The target is a MarR family winged helix-turn-helix transcriptional regulator from Actinomycetes.

Target sequence: MVDLDMTASEINALGNLADGQSRTVSQVAALIGARPTTLTSVLDRLDKRELITRVTRAGDRRSVLIELTDTGRATADAIRRTLADLESRTLGDLPPEVVAGFYTVLDALIEDNR

Starting binder sequence: SNEIEEAKEEVLEAVDNLPLSDEIKRGMKSIVTLIAEEAIEAGKTKEEYLAELAEKLRFYLQVQLWEALNQ

Predicted complex (target, then binder):
Amino acid sequence: MVDLDMTASEINALGNLADGQSRTVSQVAALIGARPTTLTSVLDRLDKRELITRVTRAGDRRSVLIELTDTGRATADAIRRTLADLESRTLGDLPPEVVAGFYTVLDALIEDNR
Amino acid sequence: SNEIEEAKEEVLEAVDNLPLSDEIKRGMKSIVTLIAEEAIEAGKTKEEYLAELAEKLRFYLQVQLWEALNQ
Repeated sequence: MVDLDMTASEINALGNLADGQSRTVSQVAALIGARPTTLTSVLDRLDKRELITRVTRAGDRRSVLIELTDTGRATADAIRRTLADLESRTLGDLPPEVVAGFYTVLDALIEDNR
Repeated sequence: SNEIEEAKEEVLEAVDNLPLSDEIKRGMKSIVTLIAEEAIEAGKTKEEYLAELAEKLRFYLQVQLWEALNQ
């Protein structure tokens, strides 16, 4: 059992922001499958922890972008390693056909759109 | 960008057919749509779109697994 002292939504948001792209609240919500109104408290908590900042793009004052701080990037990298490790350990405990099914789903999405 | 739109629609249909909950499917479809919009805006190829999409969907499923195990 891995304890990250964060909610699933916080983990999801941080991990996705590690790709280096600045995103609006709506874009972050889309990445984690949440509604923008649900995400506000998640982002407020991350901001209070100094893991993200809210910035305004030059020339577009209506767009607020979410970016990782240096501490936020380190945390997001740790999240990605932790979840990859959890996936690896958990799949090792499952029947081989279930493990194959998980990877078959991912491969089928790629193969079918080639 | 026409190739990306076609790929997006095919992936959306494939997600609908997965043996997953409606909640997880909804989240996956939101990701499929967003990554397509970003790829089109950035002028990416279909191959770049699908590679980025696959990584995002895998991470999404990893988070779902984590939540199920940690509640």

All structures and effects on binding described here are computed predictions, not laboratory measurements.

## Trial 1: A14K

Q: The starting binder is the template, the best design so far. Its Ala14, in helix 1, grazes target Leu109. What does the replacement A14K do?

A: It is expected to enhance affinity and is carried forward. Lysine reaches target Ala108 and forms a salt bridge with Asp112, probably outweighing a lost contact between binder Ala54 and target Ile110.

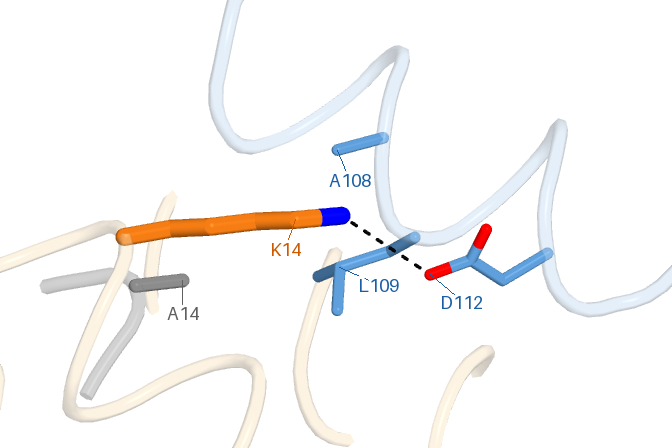
A14K by target Ala108, Leu109 and Asp112, with the old side chain gray, the new one orange and target residues blue. In every panel, a dashed line is a polar contact in that particular model; the text counts only contacts that most of the models share.

## Trial 2: L18P and F59I

Q: Binder Leu18, in a loop, rests on target Thr104 and Val105, while Phe59 in helix 3 meets target Asn12, Gly15, Asn16, Ile79 and Leu83. How do L18P and F59I fare?

A: They come out far behind in the prediction. Proline shifts to target Gly101 and Thr104, and isoleucine retains only Gly15. Removing the broad ring may be costly, but either replacement could be responsible.

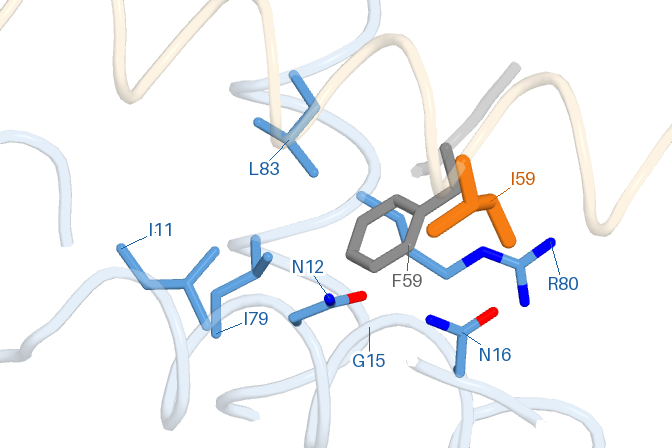
F59I with target Asn12, Gly15, Asn16, Ile79 and Leu83.

## Trial 3: I31V

Q: Binder Ile31, in helix 2, lies against target Leu31. What follows from I31V?

A: This better predicted binder becomes the template. Valine keeps the contact, binder Tyr60 now meets target Ile32, and binder Lys56 adds a hydrogen bond to target Asn16. The smaller side chain may let its surroundings settle closer.

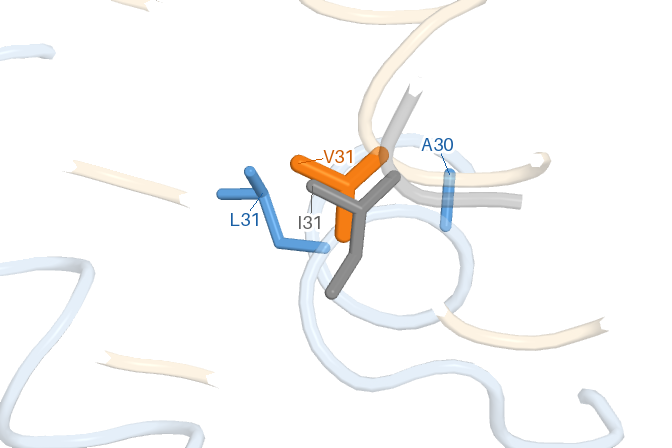
I31V beside target Ala30 and Leu31.

## Trial 4: F59V and W66Y

Q: In helix 3, binder Phe59 covers the patch around target Gly15, and Trp66 contacts target Leu4, Ala8, Ile11, Leu83 and Leu86. What about F59V with W66Y?

A: They are expected to reduce affinity sharply. Valine touches only target Arg80. Tyrosine hydrogen-bonds to the target's Leu4 backbone but gives up Ala8 and Leu83. Both probably bury less surface, though their effects cannot be separated.

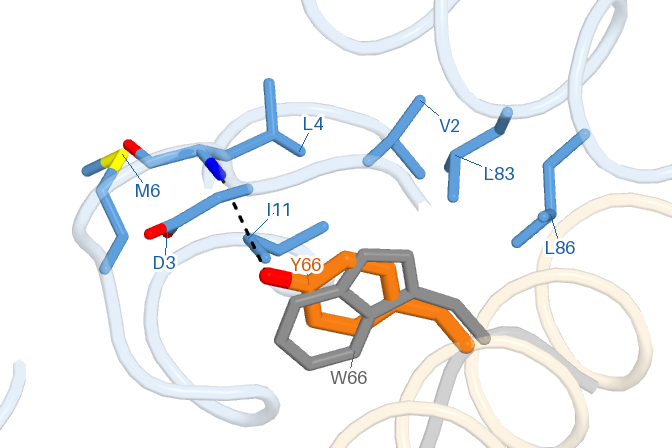
W66Y among target Leu4, Ile11, Leu83 and Leu86.

## Trial 5: V63L

Q: Binder Val63, in helix 3, sits against target Ala8 and Asn12. How does V63L compare?

A: It is a much poorer predicted binder. Leucine trades target Ala8 for Ile11, and binder Tyr60 leaves target Ile32. The space may be too tight for a larger side chain.

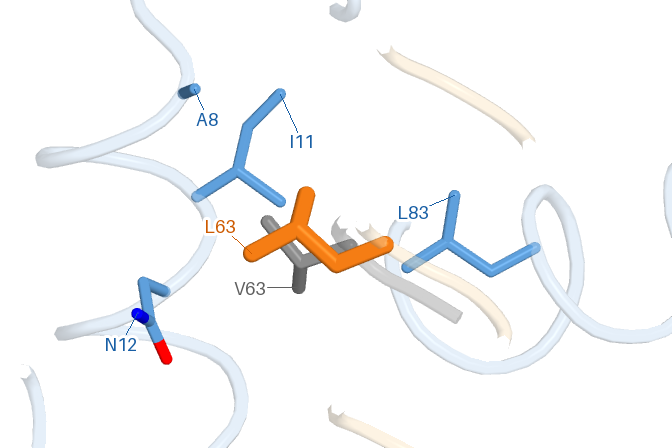
V63L near target Ala8, Ile11 and Asn12.

## Trial 6: R26L and K56H

Q: Binder Arg26, in helix 2, has no stable target partner. Lys56, in helix 3, hydrogen-bonds to target Asn16 and pairs with Asp19, near the positive Arg23. What do R26L and K56H do?

A: Together they are expected to hurt greatly. Leucine also lacks a partner. Histidine hydrogen-bonds to target Asn16 and Asp19, but the salt bridge goes, as does one between binder Glu55 and target Arg80. Lost charge pairing may contribute.

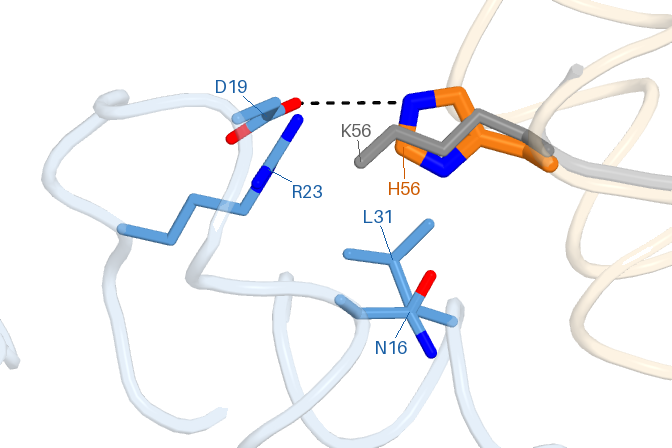
K56H with target Asn16, Asp19 and Arg23.

## Trial 7: Q62K

Q: Binder Gln62, in helix 3, touches target Leu83 and hydrogen-bonds to Glu87. What is the effect of Q62K?

A: The prediction puts it behind the template. Lysine keeps both neighbours and forms a salt bridge with target Glu87. Binder Arg58 already pairs with that glutamate, so a second positive charge may be unwelcome.

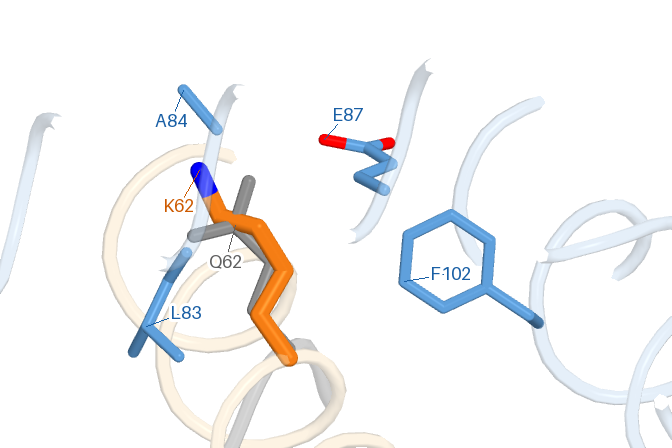
Q62K next to target Leu83 and Glu87.

## Trial 8: V63I

Q: What if binder Val63, against target Ala8 and Asn12, takes the replacement V63I?

A: Predicted affinity falls, though less than with leucine. Isoleucine gains target Ile11 and Leu83 but loses Ala8, and binder Trp66 leaves target Leu4. Again, extra bulk seems to disturb nearby packing.

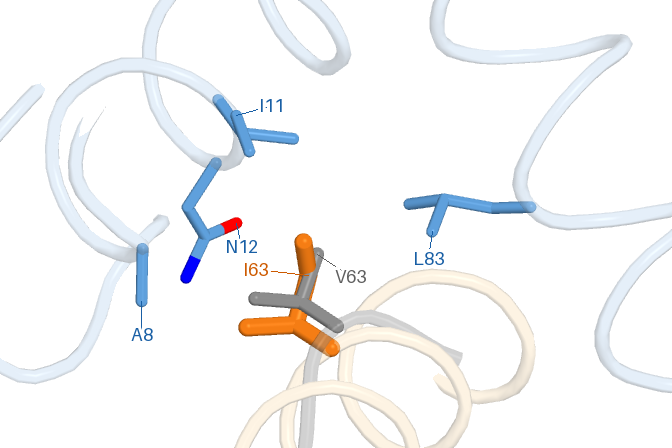
V63I near target Ala8, Ile11, Asn12 and Leu83.

## Trial 9: L20V and K56N

Q: Binder Leu20, in the loop, contacts target Gly101, and Lys56 engages target Asn16 and Asp19. How do L20V and K56N perform?

A: The result is a far poorer predicted binder. Valine has no lasting target contact, and asparagine only brushes target Asn16 and Leu31. Shortened reach at either position could explain this.

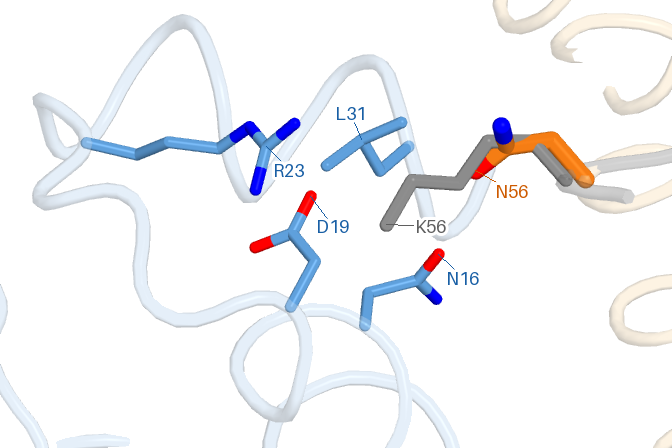
K56N with target Asn16, Asp19 and Leu31.

## Trial 10: R58A

Q: Binder Arg58, in helix 3, pairs with target Glu87 and lies along Phe102 and Leu106. What does R58A do?

A: It is expected to reduce affinity. Alanine merely skims target Leu106, suggesting that arginine contributes through its charged tip, its long nonpolar stem, or both.

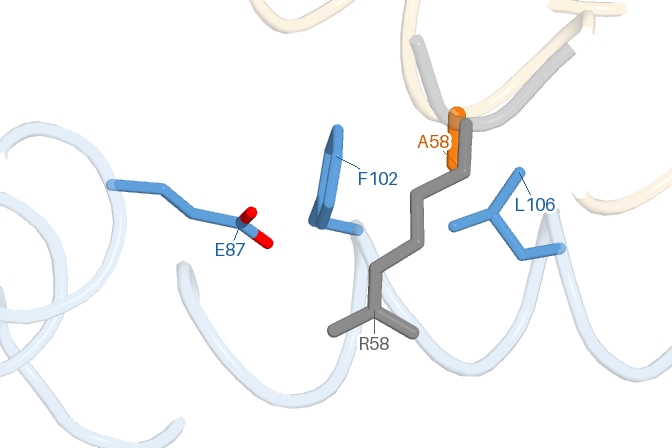
R58A facing target Glu87, Phe102 and Leu106.

## Trial 11: W66I

Q: Binder Trp66 spans target Leu4, Ala8, Ile11, Leu83 and Leu86. What happens with W66I alone?

A: The design comes out far behind in the prediction. Isoleucine holds only target Leu83 and Leu86. This hydrophobic site apparently needs a broad ring to reach both sides.

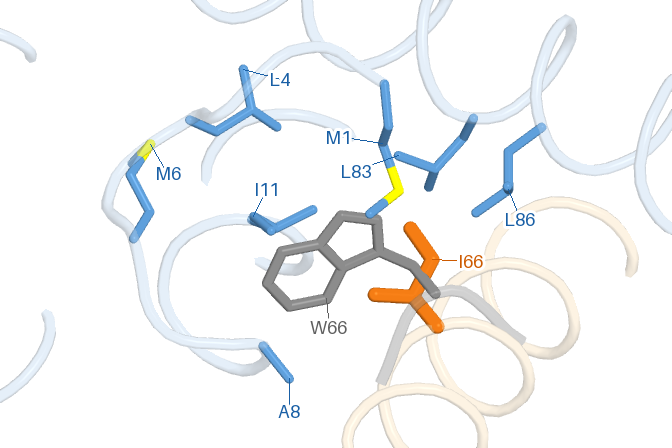
W66I among target Leu4, Ala8, Ile11, Leu83 and Leu86.

## Trial 12: L61I

Q: Binder Leu61, in helix 3, rests on target Phe102 and Val105. How does L61I fare?

A: Predicted affinity is essentially unchanged, and the template stays. Isoleucine only lightly touches target Phe102 and Leu106, so close packing here may be dispensable.

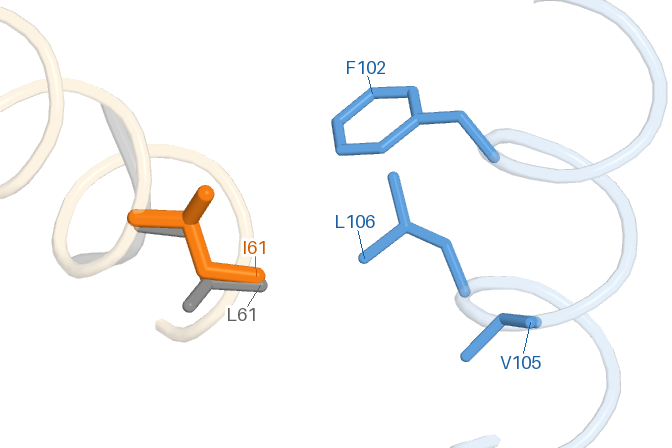
L61I by target Phe102, Val105 and Leu106.

## Trial 13: L57I and L61P

Q: In helix 3, binder Leu57 contacts target Val105 and Leu109, and Leu61 contacts target Phe102 and Val105. What follows from L57I with L61P?

A: A large loss of affinity is expected. Isoleucine makes only glancing contacts and proline no stable ones. Proline may distort the helix, since it cannot donate a backbone hydrogen bond, but L57I could also contribute.

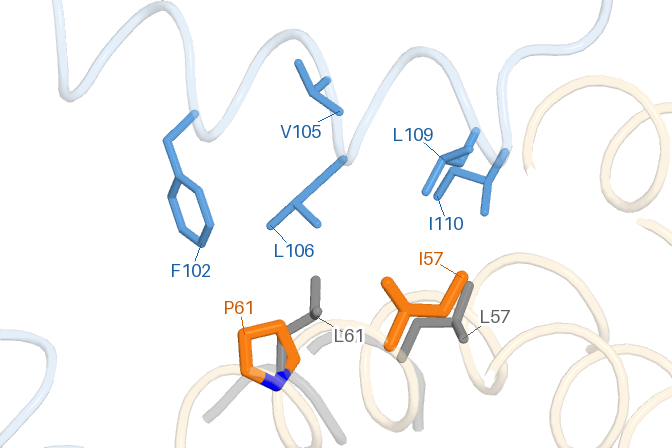
L57I and L61P opposite target Phe102, Val105, Leu106 and Leu109.

## Trial 14: L65G and L69F

Q: Late in helix 3, binder Leu65 touches target Leu94, and Leu69 touches target Leu86 and Leu94. What about L65G and L69F?

A: The pair is expected to hurt. Glycine hardly reaches target Leu94, and phenylalanine keeps only Leu86. Thinner hydrophobic cover, or a helix loosened by glycine, could be the cause.

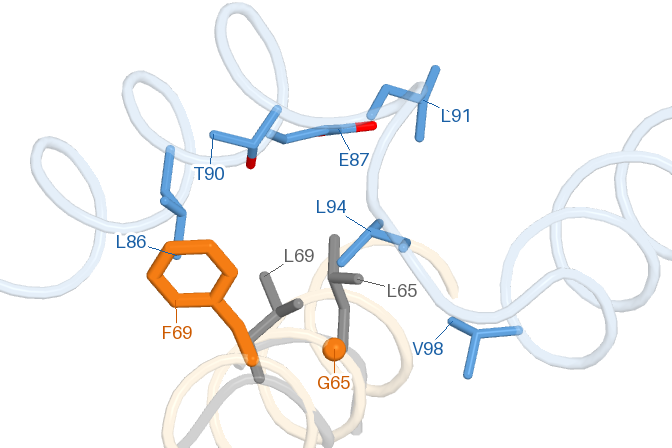
L65G and L69F near target Leu86, Thr90 and Leu94.

## Trial 15: L18A and K56N

Q: Binder Leu18 lies on target Thr104 and Val105, and Lys56 engages target Asn16 and Asp19. How do L18A and K56N compare with the template?

A: They fall far behind in the prediction. Alanine scarcely meets target Val105, and asparagine again loses lysine's polar bonds. Every variant lacking Lys56 fares badly, which suggests it matters, although each carries a second replacement.

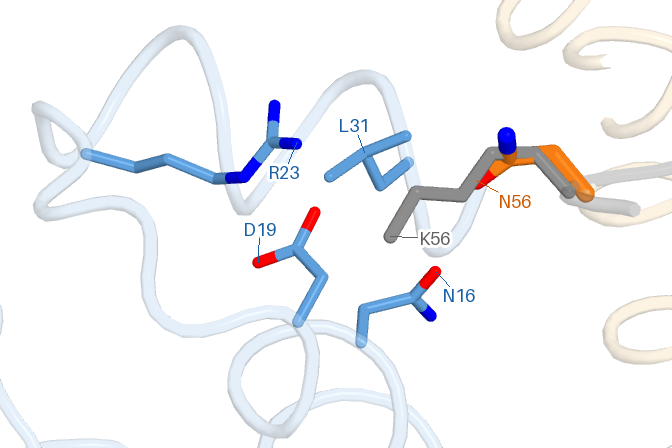
K56N beside target Asn16, Asp19 and Arg23.

## Trial 16: L34V and A54D

Q: Binder Leu34, in helix 2, meets target Gln27, Ala30 and Leu31, while Ala54 in helix 3 touches target Leu109. What do L34V and A54D do?

A: They come out ahead in the prediction, and both enter the template. Valine keeps leucine's partners, aspartate lies against target Ile110, and binder Ile35 now reaches target Leu31. Helix 2 may fit more snugly, but neither replacement can be credited alone.

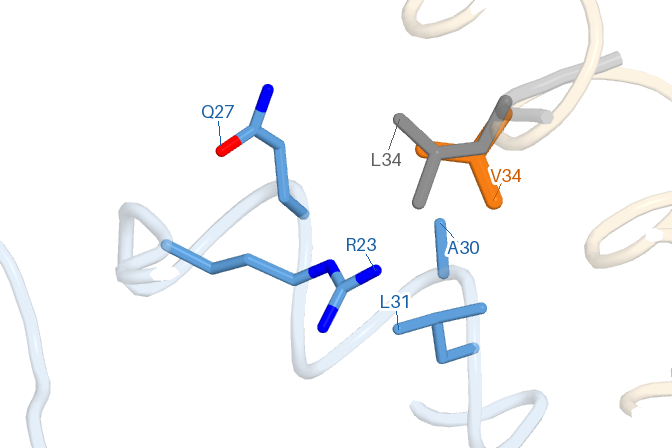
L34V against target Gln27, Ala30 and Leu31.

## Trial 17: G27Y and K46S

Q: Binder Gly27, in helix 2, grazes target Ala30 and Gly33, while Lys46 in helix 3 has no stable target contact. What is the effect of G27Y with K46S?

A: They are expected to reduce affinity greatly. Serine has no partner either. Tyrosine contacts target Leu31, Ile32 and Gly33, but binder Val34 loses target Gln27 and Ala30. The ring may wedge helix 2 away, though K46S is not ruled out.

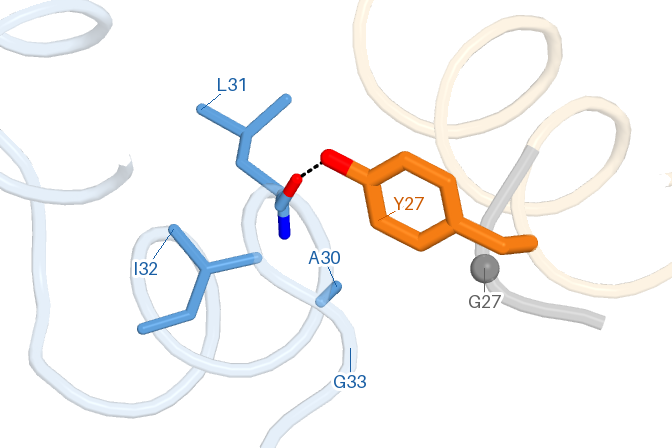
G27Y with target Ala30, Leu31, Ile32 and Gly33.

## Trial 18: K14R and R58F

Q: Binder Lys14 now touches target Leu109 and hydrogen-bonds to the Ala108 backbone. Binder Arg58 pairs with target Glu87 and contacts Tyr103 and Leu106. How do K14R and R58F fare?

A: They give a poorer predicted binder. Arg14 forms a salt bridge with target Asp112, while Phe58 retains only target Leu106. Losing the Glu87 pairing is a plausible cost, as with R58A, though K14R may share the blame.

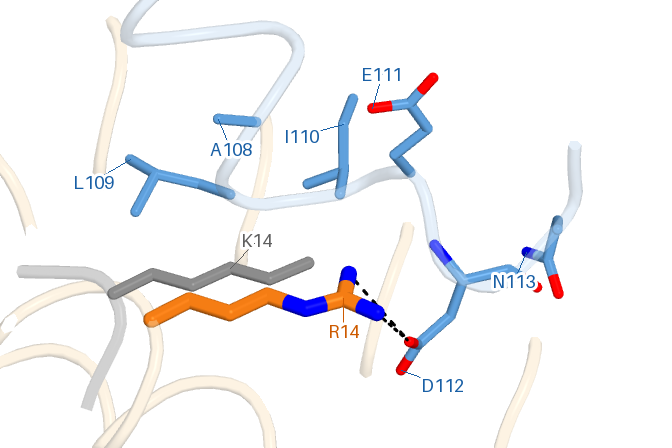
K14R by target Ala108, Leu109 and Asp112.

## What the target wants

The best design is the template from trial 16, carrying A14K, I31V, L34V and A54D. It is a far better predicted binder than the start, with a confidently modelled interface.

Final binder sequence: SNEIEEAKEEVLEKVDNLPLSDEIKRGMKSVVTVIAEEAIEAGKTKEEYLAELDEKLRFYLQVQLWEALNQ

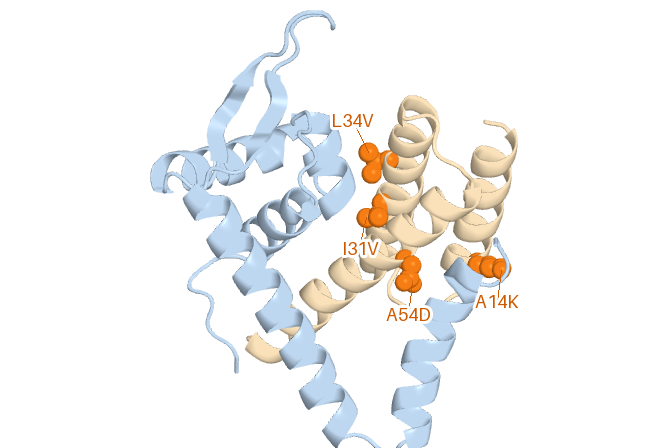
The final complex, with the target pale blue, the binder pale orange and side chains that differ from the start as orange spheres.

Binder helix 3 carries most of the interface. The predictions favor tryptophan at 66 across the target's hydrophobic site, compact valine at 63, arginine at 58 and neutral glutamine at 62, the last two sharing target Glu87. They also appear to favor phenylalanine at 59 over target Gly15 and lysine at 56 beside target Asp19, although neither was replaced alone.

Elsewhere on the binder, they favor lysine over alanine at 14, toward the target's C-terminal helix, and valine at 31 against target Leu31. Valine at 34 and aspartate at 54 are supported only as a pair, and position 61 accepts leucine or isoleucine.

The predictions argue against enlarging binder position 63, shrinking 58 or 66, and adding positive charge at 62. With less certainty, they discourage bulk at 27, shorter side chains at loop positions 18 and 20, and proline or glycine within helix 3.